Substitutions in a minibinder against a bacterial polyketide cyclase/dehydrase/lipid transport protein

The target was a bacterial polyketide cyclase/dehydrase/lipid transport protein.

Target sequence: MSELLVEAGANRNVVCAVGGIVENNVERVFDFTIAEDVVTNFLKGEPAVTGYDVHQGPWGQTGSYRTVYFGDQSAREQVNFIQRPFVFDYQLTDFSWELGDLCDLAVNQFLFRPVGPRTQVKFYYQFRARNAEAVQPLHEFATSTWLAWMTSYLDATKKALDKDPWS

Starting minibinder sequence: SDDEEDEKKIKELKKEVLKSIKKNAKLNKKDQKKLVKIIDDYIDKGGPYGLSNLMTVANQQKDKKLILAVYDIIDDIFHYLDEKQQ

Folding the sequences together gives this model.
Amino acid sequence: MSELLVEAGANRNVVCAVGGIVENNVERVFDFTIAEDVVTNFLKGEPAVTGYDVHQGPWGQTGSYRTVYFGDQSAREQVNFIQRPFVFDYQLTDFSWELGDLCDLAVNQFLFRPVGPRTQVKFYYQFRARNAEAVQPLHEFATSTWLAWMTSYLDATKKALDKDPWS
Amino acid sequence: SDDEEDEKKIKELKKEVLKSIKKNAKLNKKDQKKLVKIIDDYIDKGGPYGLSNLMTVANQQKDKKLILAVYDIIDDIFHYLDEKQQ
């Protein structure tokens, strides 16, 4: 499992990644991951997603667009690219809290690969810092808060799917 | 200097990208050459930001075989960069 990379320079991105094995087939893991209601029903990490409004849907198609809520805080999500069951790519913008002062765009790429009857999941978040001064605090946020959230996301996915559940 | 370090990182990144492309079973030689050119052009314009450049390249391709190959490259380059960081 890889941890965190910081790329510095003109694009000022901070990239973090998490990976692991889910004990289920690649189609089910993919379909669980892109399901509209999974973030509210199964993913109870901190911060917890408390709701969403789909503006252009249904969720799970290229171009799908929604607002997600973390209590009083929000961000916009848009699906960039899907190739079932291997790739799910979406972006977040318009963060309503302090993260929005540090970055104007985050891109998340899920990659799924079969390993026999199981699935290797890797997912990457790229945060684009608004300026050079934002890179260090964004890196600190990514390594403390966001990496922990990504880890809890993967753990919740395993809990929901290992050895078949997700009903 | 920062410029010299960036040039070194660009060279190393291009080597690792080429290595990843050459081992990709999804690509014939024509597609490999096309992808090398696309990625090299992006790295030359965007600098030594391997994951950022590759994620952008993936989002701009229309050929699904090339898109999937770029995601394979992203995975390889992530492991390369992660190993260098540690």

All structures described here, and all gains, losses and neutral effects, were computational estimates rather than measurements.

The first step, M55H in helix 3 of the binder, pushed predicted binding essentially nowhere. M55 had rested against target Q109 and Q126. In a shifted pose, the histidine formed hydrogen bonds with target D89 and Q109 and lay against V107 and Q109. The new polar contacts may have roughly offset the loss of the methionine's packing. The starting design remained the template, meaning the best design so far, on which each substitution was made and against which it was judged.

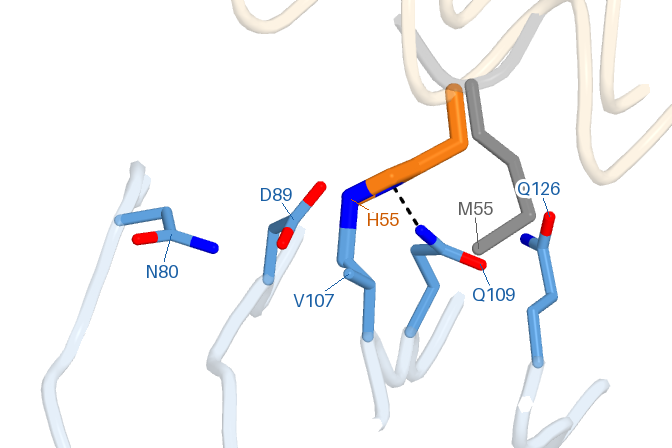
M55H is shown with the old side chain in gray, the new one in orange, and target N80, D89, V107, Q109 and Q126 in blue. Only one of the repeated predictions is pictured each time, with dashes for its possible hydrogen bonds; some don't hold up in repeat predictions, and the text doesn't count them.

Step 2, Q85A near the end of helix 4, gave a binder predicted to be looser than the template, though with some doubt. Q85 had formed a hydrogen bond with the backbone of target L4, which the methyl group of alanine cannot do. The variant could not be placed reliably on the target, so loss of that bond was only a plausible explanation. Q85 was kept.

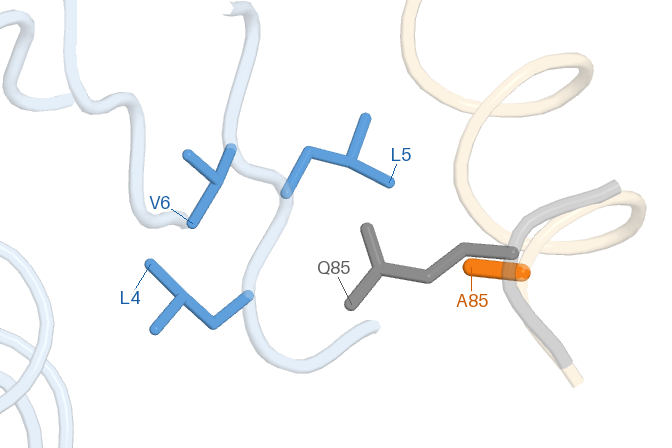
Q85A is shown near target L4, L5 and V6, with the variant laid onto the template's pose.

In step 3, the Y71G variant seemed, by prediction, to bind less strongly than the template. The ring of Y71, in helix 4, had lain against target F81, V87, Q109 and L111, and the residue had formed a hydrogen bond with target D89. Tyrosine suits such a largely nonpolar strand surface with an acid at its edge. No dependable pose emerged for the variant, but glycine removes the whole side chain and tends to destabilize helices, and either effect could have contributed. The substitution was dropped.

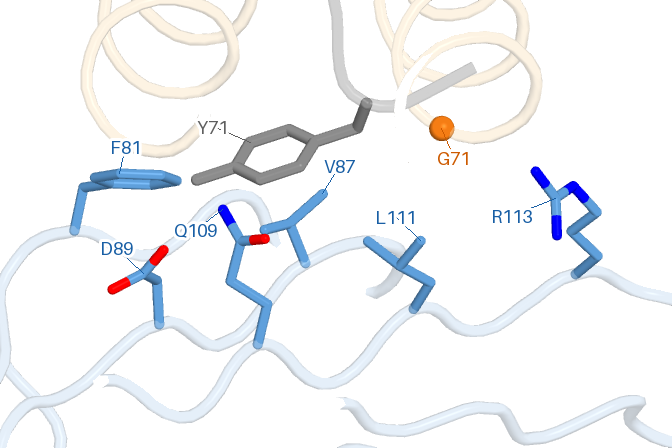
Y71G is shown with target F81, V87, D89, Q109, L111 and R113.

Step 4 assessed S52Y in helix 3, and the computed verdict was detrimental. S52 had made a backbone hydrogen bond to target E7 and further hydrogen bonds to target N11, N13 and Q126. Although tyrosine also carries a hydroxyl, it holds that group at the far end of a bulky ring, which probably could not fit this compact polar site. The variant's binding geometry remained uncertain, and the serine stayed.

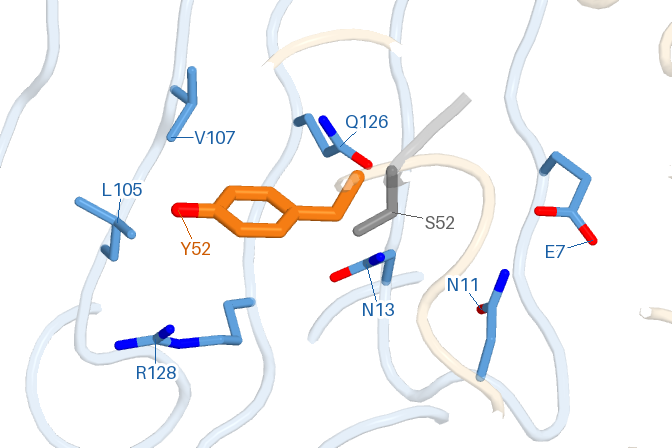
S52Y is shown among target residues including E7, N11, N13 and Q126.

Y49F, in step 5, appeared to have no effect on predicted binding. Y49, in the loop before helix 3, had lain along target E7, A8, G9 and A10. The phenylalanine only grazed target E7 and N11, while binder M55 gained a backbone hydrogen bond to target Q109. The tyrosine hydroxyl therefore seemed dispensable, perhaps because the added bond made up for the looser loop contact. The template was unchanged.

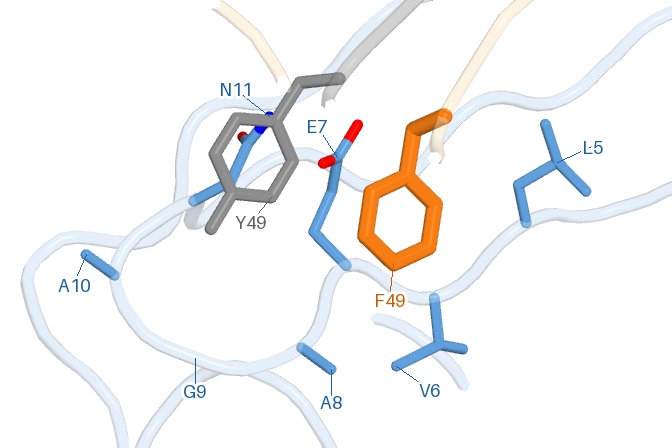
Y49F is shown beside the target segment from L5 to N11.

In step 6, Y71K pushed predicted binding downward. Lysine could in principle have paired with target D89, the tyrosine's hydrogen-bond partner, but no trustworthy pose was obtained to support this. Together with the glycine result, the decrease suggested that the patch around target F81, V87 and L111 favored a broad ring that a flexible, charged chain could not replace. Y71 was retained.

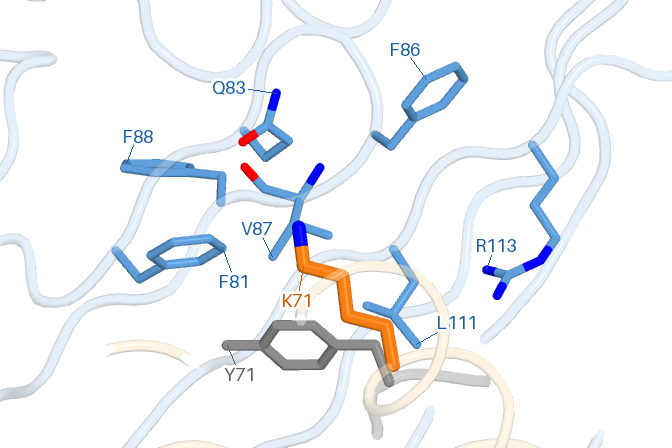
Y71K is shown on the template's pose, near target residues including F81, V87 and L111.

Step 7, L51Q in helix 3, yielded a binder expected to be looser than the template. L51 had contacted target V15 through its side chain and formed a hydrogen bond with target E7 through its backbone. Glutamine retains the backbone groups, so the likelier cost was a polar amide facing a nonpolar valine. This remained an inference because the variant's placement was unresolved, and the leucine was kept.

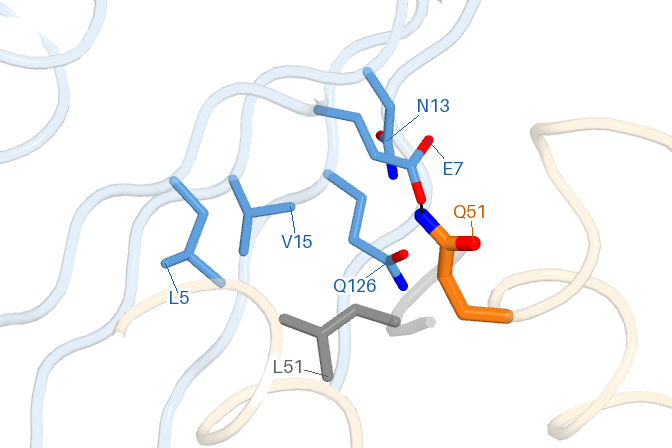
L51Q is shown with target L5, E7, N13, V15 and Q126.

In step 8, the modelled D72E variant seemed to bind less strongly than the template. D72, in helix 4, had formed a salt bridge with target R113. Glutamate preserves the charge and adds only a methylene group, so side-chain length may have mattered. Without a reliable model of the variant complex, however, the contacts did not explain the decrease. The substitution was not carried forward.

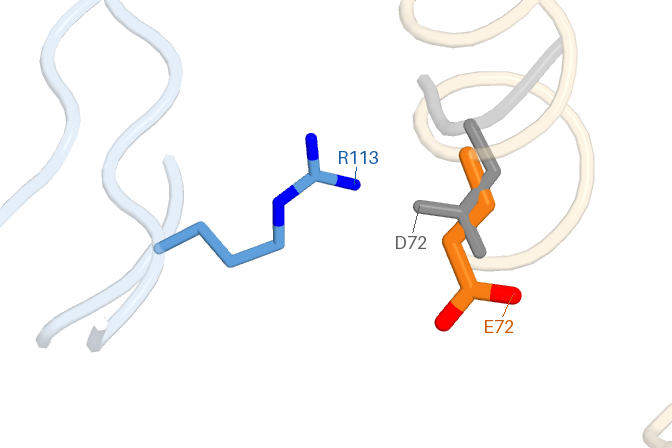
D72E is shown with target R113.

Step 9 evaluated Y49R, which was predicted to be detrimental. The loop tyrosine had covered the target stretch from E7 to A10, whereas the arginine variant found no well-defined position, despite the possible attraction to target E7. Since phenylalanine had been tolerated, an uncharged aromatic ring was probably a better match here than a long, positively charged chain. The template kept Y49.

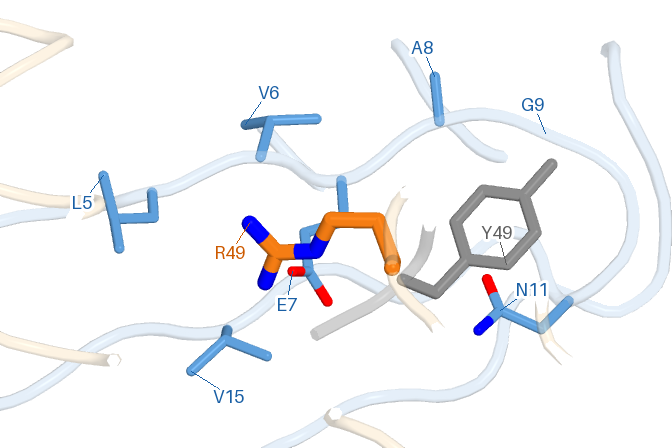
Y49R is shown on the template's pose, near target residues including E7, A8, G9 and N11.

L81F, in step 10, appeared to leave computed binding unaffected. L81, in helix 4, had touched target L5, but the phenylalanine made no consistent contact with the target. Elsewhere, binder N59 came to rest against target V107, and binder Y71 against target D89. Either the leucine contact contributed little or these additions compensated for its loss. The starting design continued as the template.

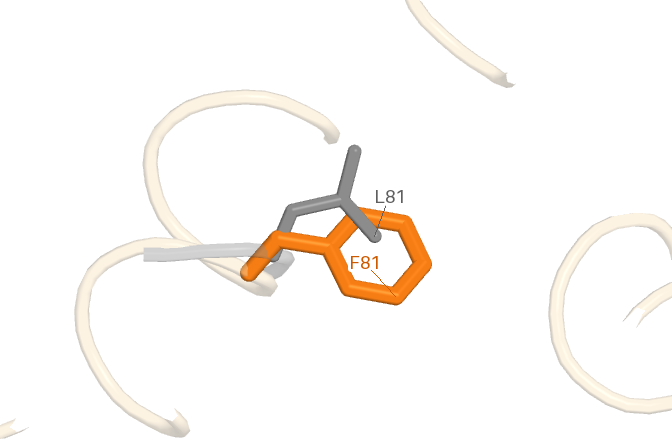
L81F is shown with the old binder laid onto the new pose and no target residue close enough to be drawn.

In step 11, I67K in helix 4 pushed predicted binding upward. Both isoleucine and lysine lay against target F81, so the local contact did not account for the gain. Lysine can offer its methylene groups to an aromatic ring while leaving its charge in water. The benefit may have arisen elsewhere, as binder S52 gained a backbone hydrogen bond to target Q126, binder N59 formed a hydrogen bond with target D89, and binder Y71 packed against the same aspartate. The I67K variant became the template.

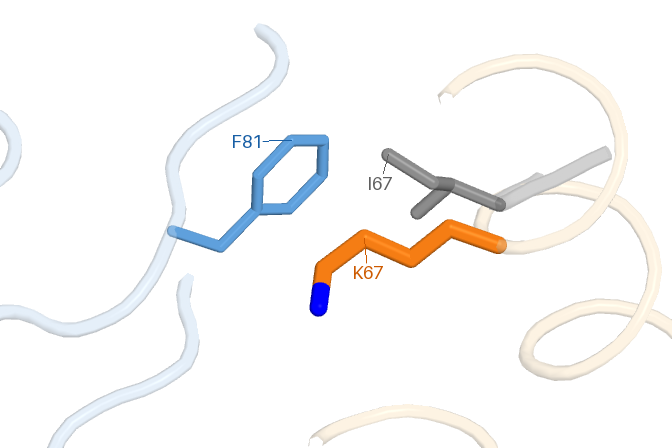
I67K is shown with target F81.

Step 12, H79D in helix 4, produced a binder predicted to be far tighter than the template. H79 had formed a hydrogen bond with target K122 in the starting design but only brushed it in the I67K template. The aspartate made a salt bridge with that lysine, and binder Q85 regained its hydrogen bond to the backbone of target L4. Replacing a mostly neutral ring with a full negative charge beside the lysine was the likely source of the large gain. I67K/H79D became the template.

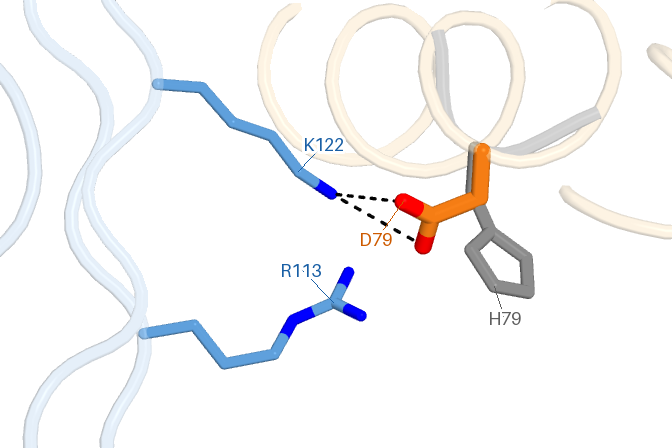
H79D is shown with target R113 and K122.

In step 13, it seemed from the prediction that the D76R variant bound less strongly than the template. D76, also in helix 4, had formed a salt bridge with target R113, whereas the new arginine held no stable contact. Binder F78 gained contacts with target S2, L4 and G19 but lost that with E3, and binder Y49 drew away from target A8 and G9. The charge reversal probably replaced attraction to target R113 with repulsion, which the rearranged packing did not offset. D76 was retained.

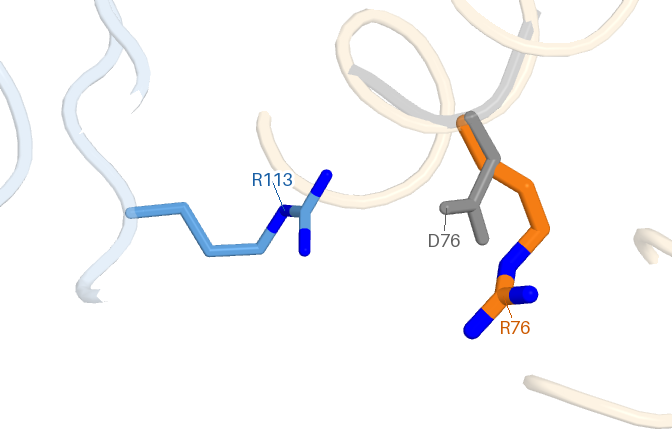
D76R is shown with target R113.

Step 14 assessed D82I in helix 4, and the computed verdict was beneficial. D82 had sat against target E3, bringing like charges close together. Isoleucine maintained the contact without the charge and also reached target L5, while binder F78 gained a contact with target G19. Relief of repulsion and added nonpolar packing could each have helped. Comparison with position 79, one helical turn away, suggested that the value of an acid depended on its immediate partner. I67K/H79D/D82I became the template.

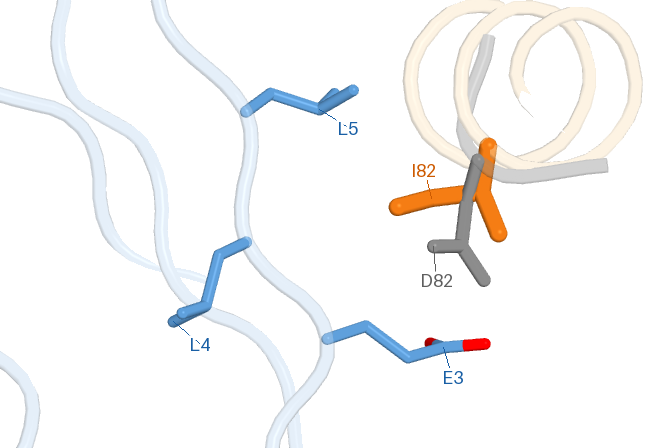
D82I is shown with target E3, L4 and L5.

L68S, in step 15, appeared to impair predicted binding severely. L68, in helix 4, had nestled against target F81 and Q83. The serine made no persistent contact, and the binder adopted a different pose. A small polar side chain presumably could not cover the target's phenylalanine as leucine had, and the change of pose suggested that this packing helped orient the helix. The substitution was rejected.

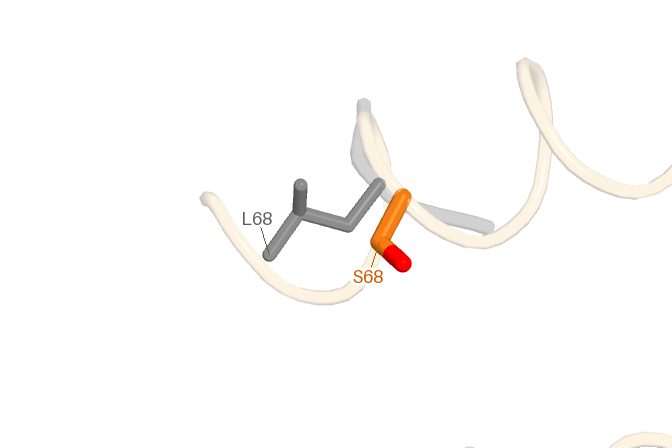
L68S is shown with the old binder superposed on the new pose, where no target residue lay near enough to be drawn.

The best design overall was I67K/H79D/D82I. It was predicted to bind far better than the starting design, and its interface was modelled with confidence.

Final minibinder sequence: SDDEEDEKKIKELKKEVLKSIKKNAKLNKKDQKKLVKIIDDYIDKGGPYGLSNLMTVANQQKDKKLKLAVYDIIDDIFDYLIEKQQ

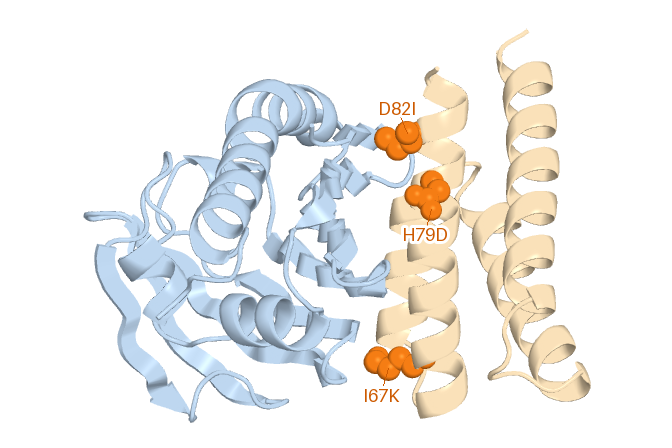
The whole final complex is shown with the target in pale blue, the binder in pale orange, and the side chains that differ from the start as orange spheres.

Taken together, the predictions favored a binder that laid helices 3 and 4 across the target's strands. Around the start of helix 3, they favored an aromatic residue at binder position 49, nonpolar L51 against target V15, and small, polar S52 near target N11 and Q126, with the backbone of binder residues 50 to 52 bonded to target E7. Along helix 4, they favored leucine at 68 and tyrosine at 71 on the patch around target F81, lysine over isoleucine at 67, a nonpolar side chain at 82 near target L5, and probably glutamine at 85. Binder F78 also packed broadly, and binder D75 paired with target K122, although neither was varied.

The preferred charges followed their target partners, with aspartate at binder position 79 for K122 and at 76 for R113. Aspartate was also preferred to glutamate at 72, although no salt bridge to target R113 appeared in the final model. Binder positions 55 and 81 tolerated histidine and phenylalanine, respectively, without benefit. The predictions argued against bulk at 52, polar replacements at 51 or 68, loss of the ring at 71, arginine at 49 or 76, and an acid at 82 beside target E3.